Designing a minibinder for a bacterial succinyltransferase

The target is bacterial 2,3,4,5-tetrahydropyridine-2,6-dicarboxylate N-succinyltransferase: MPVVVEDGAFIGSRSIIVEGVRIKKGAVIGANVTLTSSTPIIDVTGKEPVEVKGVVEENSVVIPGTRPKEFPSGIFNTPCALVIGKRKESTDEKTSLNDALRTFGVEV

The starting binder is: GADVPSYNVILLNELLDADGRLIEDAVARMNANDSSARQNPDGSLSLTIRGERFELPRGAPEPVDSERGVVLQIRSIDEARRLNDLLDEVFAQ

The predicted pose of the binder on its target:
């Protein structure tokens, strides 16, 4: 499946998006985010984490992250992507993008 | 296996502007660092970075409608990481 990047989505520099991944409308991907079909995309905005793979939902603000994982020899941090917020809907995409970048401190 | 097309994309905002044209200052910095960049007639980007060659077709995974930057295809995640490492060396200052 090809990579899909929908309208209004922004992808920061040096980011790598692998086949099978969808970036939905208005999503904001920071710099140096690597998304494969197996990369955990973990929404950390709620009381409990919500993990999905292969899709970044509309207006999601995404940064690189790590999460602990248990192995036979102990717990080690592995790479993932974190959804840390949502972009505000606006008639001016540049304004809503700049607001999201400032509000969430996202490097691009 | 090999019959299924597989492609990966990378964003290189230091090299290409929002219209997809090579940035003159970036090319000059590459030339000063034993490197070069050329945009081919088919829209692909040819890079030589300190002796290592990269050929990056325009990434047009369907549909692609990013309003910022030009999406380029890259053969593998390992190649993408190597390219990013080399670009860091050229643009570190």
């Amino acid at each position: 499946m090809p990579v899909v990047v929908e309208d209004g989505a922004f992808i920061g520099s040096r980011s790598i998006i692998v086949e099978g991944v969808r970036i939905k409308k208005g999503a904001v991907i920071g710099a140096n985010v690597t998304l494969t079909s197996s990369t955990p995309i973990i929404d950390v905005t709620g009381k409990e984490p919500v993990e999905v793979k292969g899709v970044v939902e509309e207006n999601s603000v995404v940064i690189p992250g790590t999460r602990p994982k248990e192995f036979p020899s102990g717990i080690f941090n592995t790479p993932c992507a974190l959804v840390i917020g949502k972009r505000k809907e606006s008639t001016d995409e540049k304004t809503s993008l700049n607001d999201a970048l400032r509000t969430f401190g996202v490097e691009v | 296996g090999a019959d299924v097309p597989s492609y990966n994309v990378i964003l290189l905002n230091e090299l290409l502007d929002a219209d997809g044209r090579l940035i003159e200052d970036a090319v000059a910095r590459m030339n000063a660092n034993d490197s070069s960049a050329r945009q081919n007639p088919d829209g692909s980007l040819s890079l030589t970075i300190r002796g290592e060659r990269f050929e990056l077709p325009r990434g047009a995974p369907e549909p692609v409608d990013s309003e910022r930057g030009v999406v380029l295809q890259i053969r593998s995640i390992d190649e993408a990481r190597r390219l990013n490492d080399l670009l860091d060396e050229v643009f570190a200052q």

Every structure and binding effect here is a computed estimate, not a measurement.

1. Q: How would you categorise the binder mutations Val9→Ser and Asn84→Leu? A: Predicted affinity-reducing. Val9, on the first strand, packs against the target's Ile17 and pairs with its backbone, while helical Asn84 hydrogen-bonds with the target's Arg14. Serine offers less greasy surface and leucine has no polar side chain, so either could explain the uncertain docking. The starting design remains the template.

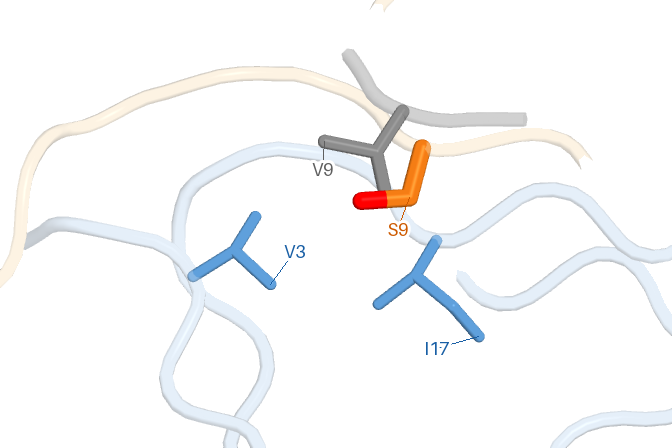
Val9→Ser beside target Val3 and Ile17, with the old side chain gray, the new one orange and target residues blue. These views use one predicted model apiece and draw its polar contacts as dashes; a bond that most other predictions lack is treated as absent in the text.

2. Q: Does the Leu11→Val, Val64→Thr variant enhance binding? A: Yes, in the prediction, and it becomes the template. On the first strand, Val11 keeps leucine's backbone bonds to target Arg14 and Ser15 and extends its packing from Ile11 to Gly12 and Ser13. A compact, strand-friendly side chain may fit better here. Loop position 64 gives up a faint touch on target Val5, and its contribution cannot be separated.

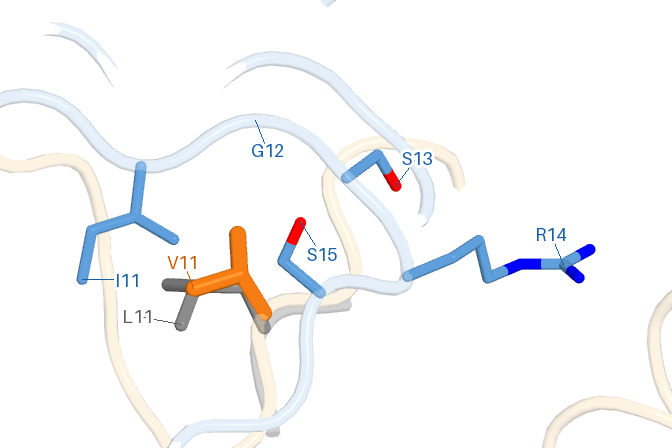
Leu11→Val with target residues Ile11 through Ser15.

3. Q: Plainly, do Leu12→Phe, Arg68→Leu and Asp88→Glu help or harm? A: They harm predicted binding badly, leaving no reliable pose. In the template's loops, Leu12 grazes target Ser13 and Arg14, and Arg68 rests on target Val5. Helical Asp88 forms a salt bridge with that same Arg14. Glutamate keeps the charge but may overreach, though any of the three could be responsible.

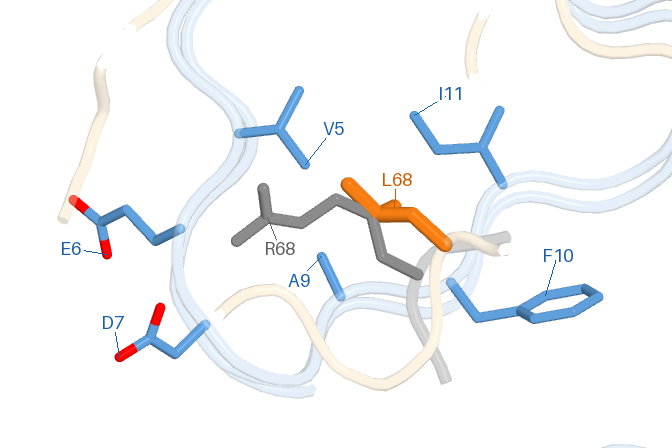
Arg68→Leu near target Val5, Asp7, Phe10 and Ile11.

4. Q: Are Val9→Leu, Ile77→Leu and Asp78→Ala likely to reinforce the interaction? A: Yes, it is predicted to strengthen, and all three enter the template. Leu9 retains valine's contacts with target Val3 and Ile17. On the second helix, Leu77 reaches target Ile16 as well as Val18, plausibly covering more hydrophobic surface, while position 78 stays out of contact. Binder Ser6 and Tyr7 gain backbone bonds to target Val3 and Glu19 respectively, although Ser6 lets go of Glu19 and binder Asn8 leaves target Val18.

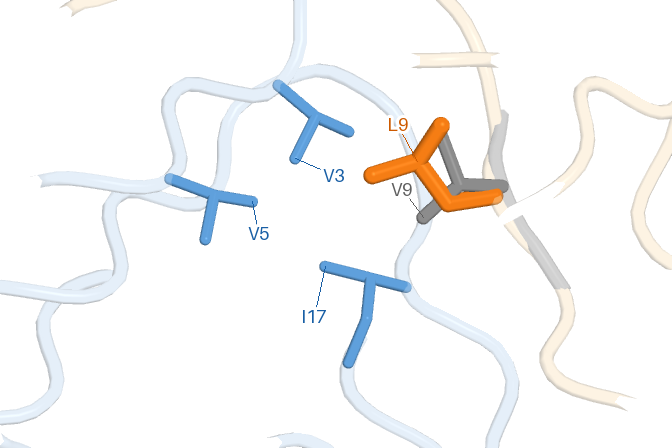
Val9→Leu among target Val3, Val5 and Ile17.

5. Q: Which category fits Glu14→Asn, Arg68→Trp and Ala80→Leu? A: Strongly affinity-reducing, by prediction, with no dependable placement. The binder's loop residue Glu14 hydrogen-bonds to target Ser13 and forms a salt bridge with Arg14, which neutral asparagine cannot replace. Arg68 bonds to the backbones of target Val5 and Ile11, and helical Ala80 sits against target Ile16. Larger residues may crowd either spot.

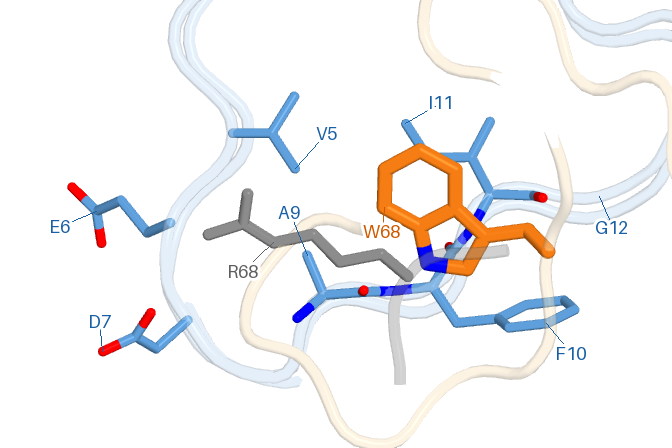
Arg68→Trp laid onto the template's pose, near target Val5, Asp7, Phe10 and Ile11.

6. Q: Does the Leu9→Ile, Ile10→His, Glu14→Ser variant bind better? A: No, modelled binding falls. Ile9 adds packing on target Ile17, and His10, next along the strand, touches target Arg14 as well as Ile16. But Ser14 only brushes the target, giving up glutamate's hydrogen bond and salt bridge. Binder Asn84 and Leu87 also lose contacts with Arg14, so a looser grip on that arginine is a plausible cause.

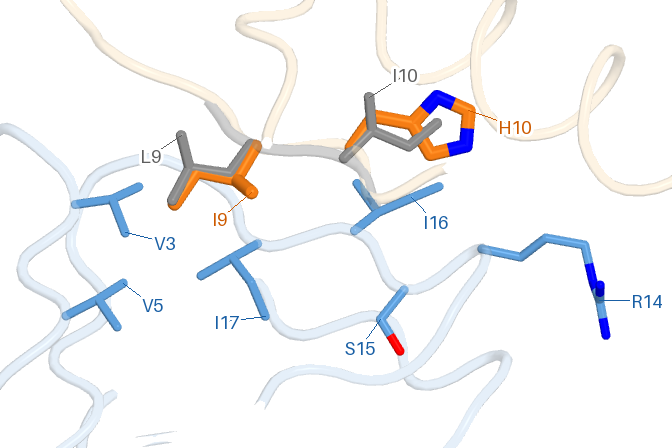
Leu9→Ile and Ile10→His facing target Val3, Val5 and Arg14 through Ile17.

7. Q: Do Ser6→Val, Ile10→His, Val11→Gln and Glu14→Tyr help or harm? A: They do severe predicted harm, and the docking becomes uncertain. In the template, loop residue Ser6 pairs with target Val3's backbone and Ile10 rests on target Ile16. Glutamine puts a longer, polar group where Val11 nestles against target Ile11, and tyrosine removes Glu14's charge. Those two are reasonable suspects, but neither is isolated.

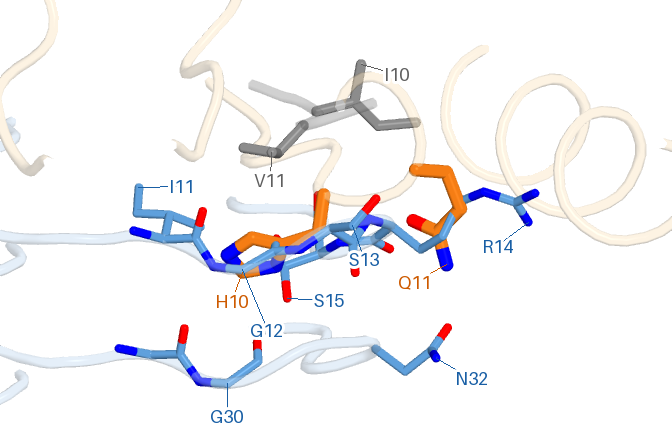
Val11→Gln and Ile10→His laid onto the template's pose, near target Ile11 through Ser15.

8. Q: Is the interaction likely to be reinforced by Asp3→Tyr, Val11→Leu and Leu77→Ile? A: No, it is predicted to be badly undermined, with no trustworthy pose. Loop residue Asp3 has no lasting target contact. The other mutations restore starting residues whose replacements had widened the packing, around target Gly12 and Ile16. That may matter, but the starting design docks with both, so it is an incomplete explanation.

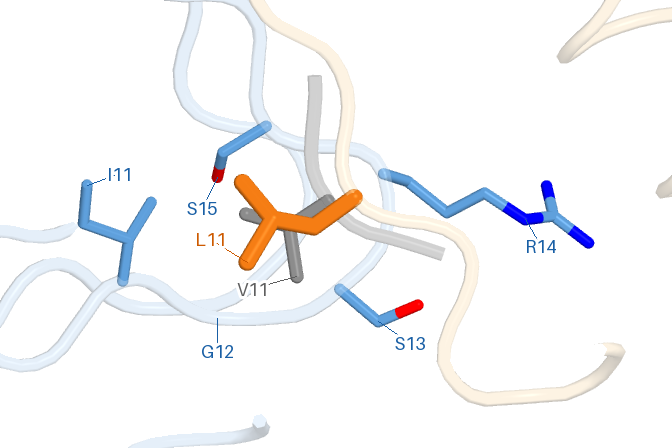
Val11→Leu beside target residues Ile11 through Ser15.

9. Q: How do Met30→Phe and Glu62→Ala classify? A: Affinity-reducing, according to the prediction. Neither position, one on the first helix and one in a loop, holds the target before or after. Binder Glu14 stops packing on target Arg14, but the contacts do not reveal why.

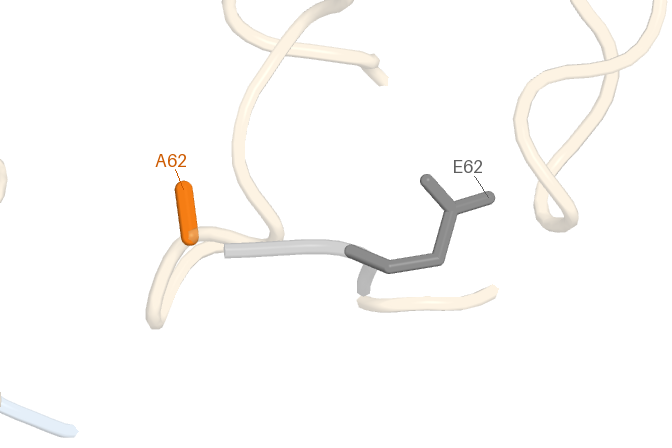
Glu62→Ala with the old binder laid onto the new pose and no target residue close enough to draw.

10. Q: Does the Val11→Leu, Asp65→Lys, Leu87→Ile variant enhance binding? A: No, predicted binding drops sharply. Loop position 65 stays clear of the target, and helical Ile87 packs on target Arg14 as leucine does. Leu11 keeps valine's packing but loses the backbone bond to target Ser15. With rounds 2 and 8, this suggests valine suits the strand better, although it is never tested alone.

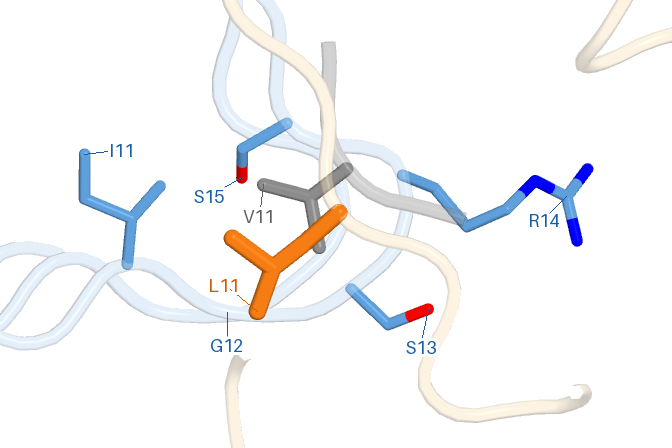
Val11→Leu against the target stretch from Ile11 to Ser15.

11. Q: Plainly, do Asp25→Glu, Ala28→Arg, Ala37→Ile and Leu72→Phe help or harm? A: They help predicted binding, and all four join the template. Positions 25 and 28 lie on the first helix, and 37 and 72 on strands, all without steady target contact before or after. Elsewhere, binder Asn13 gains a hydrogen bond to target Ile11's backbone, and Glu14's backbone gains one to target Ser13. The effect may be indirect, through the binder's fold.

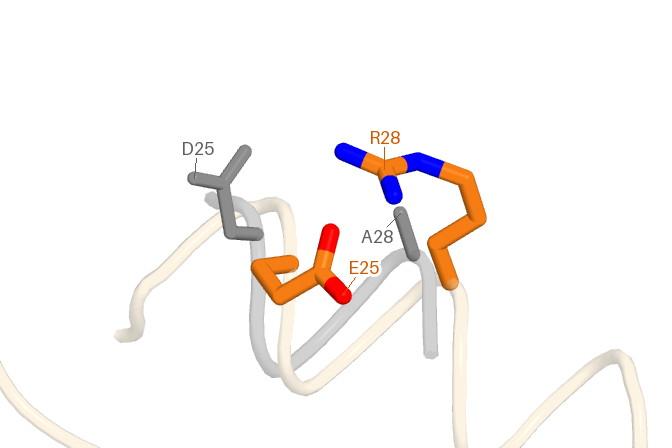
Asp25→Glu and Ala28→Arg, with no target residue close enough to draw.

12. Q: Are Tyr7→Arg, Leu12→Arg, Glu14→Val and Asn84→Leu likely to reinforce the interaction? A: No, a large loss is predicted, and the binder finds no convincing position. Loop residue Tyr7 gives up the ring that rests on target Pro2. Near target Arg14, the salt-bridging Glu14 and hydrogen-bonding Asn84 turn nonpolar, while the lightly touching Leu12 turns positive. That combination probably makes a poor home for an arginine.

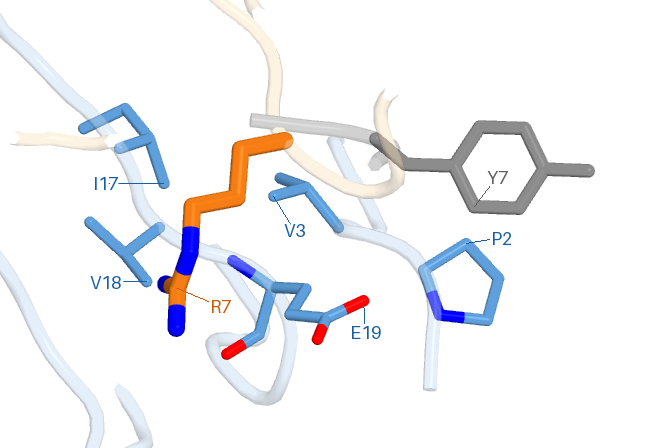
Tyr7→Arg laid onto the template's pose, near target Pro2, Val3 and Glu19.

13. Q: How would you categorise Leu9→Val, Ile10→Leu and Leu12→Val? A: Markedly affinity-reducing in the model. Val9 preserves leucine's contacts and position 12 still only grazes the target, but position 10 moves from brushing target Ser15 and Ile16 to packing on Arg14. The pose shifts: binder Pro63 meets target Val5, Tyr7 leaves target Pro2, and both bonds gained in round 11 vanish. Even conservative swaps can apparently unsettle this strand.

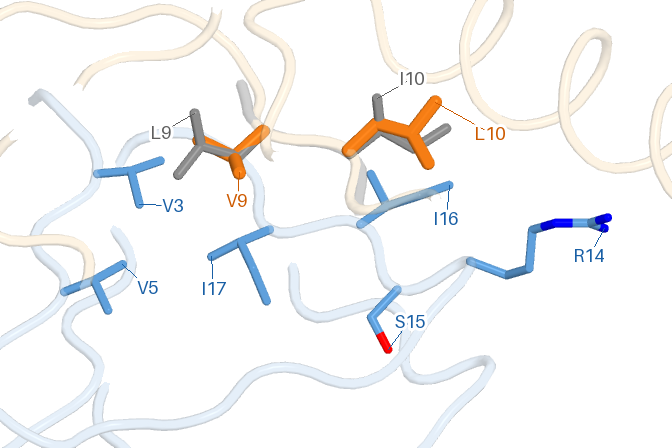
Leu9→Val and Ile10→Leu opposite target Val3, Val5 and Arg14 through Ile17.

14. Q: Does the Leu12→Tyr, Arg68→Asn, Ala80→Leu, Arg81→Lys variant enhance binding? A: No, predicted binding is far weaker and the pose unresolved. Arg68 now packs on target Val5 and forms a salt bridge with Asp7, which asparagine cannot do. Leucine again adds bulk where Ala80 meets target Ile16. Leu12 and helical Arg81 make only glancing contacts, but cannot be ruled out.

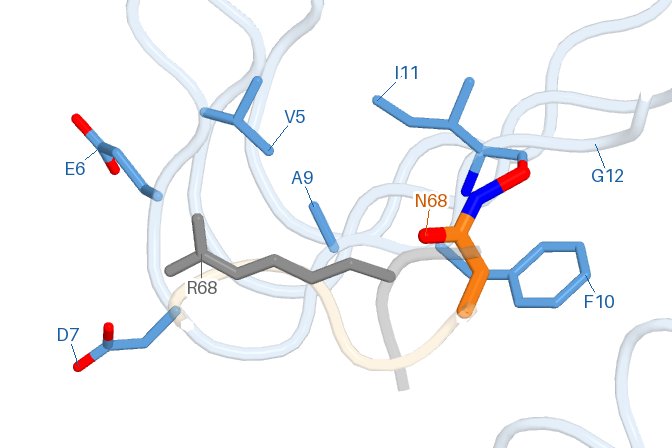
Arg68→Asn near target Val5, Asp7, Phe10 and Ile11.

15. Q: Do Tyr7→Lys, Ala80→Ile and Leu87→Val help or harm? A: They harm predicted binding greatly, with no clear docking. Lysine lacks Tyr7's flat surface for target Pro2, and valine may be too short to reach target Arg14. As in rounds 5 and 14, enlarging Ala80 accompanies a steep fall, hinting at little room beside target Ile16.

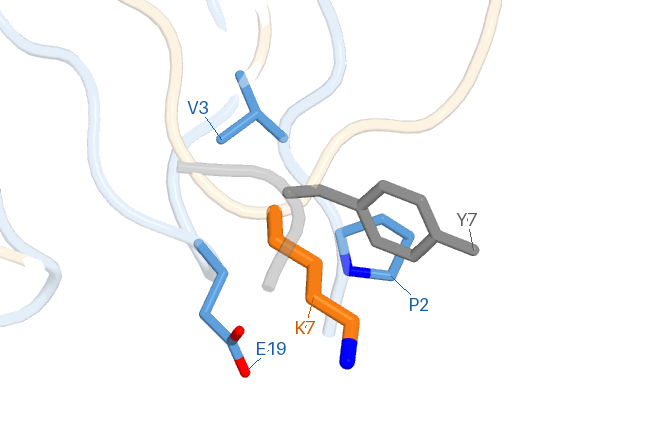
Tyr7→Lys beside target Pro2, Val3 and Glu19.

16. Q: Are Asp3→Pro and Val71→Met likely to reinforce the interaction? A: Yes, stronger binding is predicted, and both are kept. Position 3 stays off the target. On the fifth strand, Met71 packs on target Val5, where valine made no steady contact. Its longer hydrophobic side chain plausibly bridges the gap, though proline may also contribute.

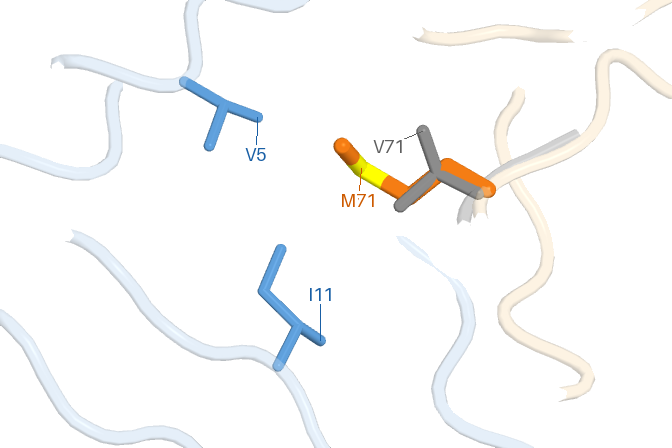
Val71→Met near target Val5 and Ile11.

The best design combines the mutations from rounds 2, 4, 11 and 16, and is predicted to bind far better than the start, with a confidently modelled interface: GAPVPSYNLIVLNELLDADGRLIEEAVRRMNANDSSIRQNPDGSLSLTIRGERFELPRGAPEPTDSERGVMFQIRSLAEARRLNDLLDEVFAQ

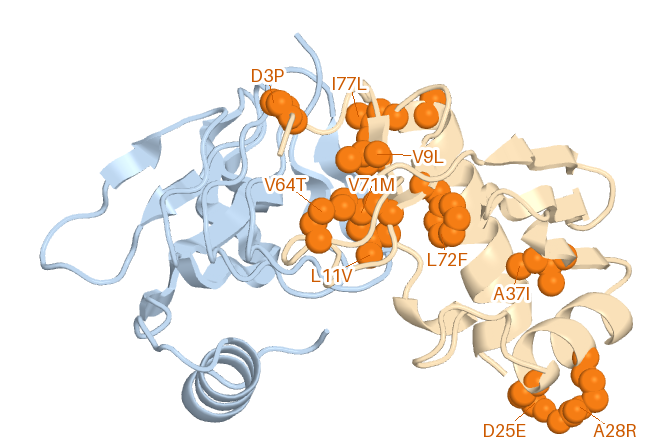
The final complex, with the target pale blue, the binder pale orange and side chains that differ from the start as orange spheres.

The predictions favor a binder strand that pairs with the target's backbone from Arg14 to Ile17, with leucine at position 9 and compact valine at 11. Binder Ser6, Tyr7 and Arg68 add backbone bonds, while Asn13 hydrogen-bonds with target Ile11 and Ser13. The target's Arg14 is best served by acidic Glu14 and Asp88, polar Asn84 and packing from Leu87. Its hydrophobic surface suits the binder's aromatic Tyr7 on Pro2, long Met71 on Val5, Leu77 on Ile16 and Val18, and small Ala80 on Ile16.

Although no mutation is tested alone, the predictions argue against removing Arg14's polar partners, enlarging binder positions 11 or 80, replacing Tyr7 or Arg68, or disturbing Ile10 and Leu12.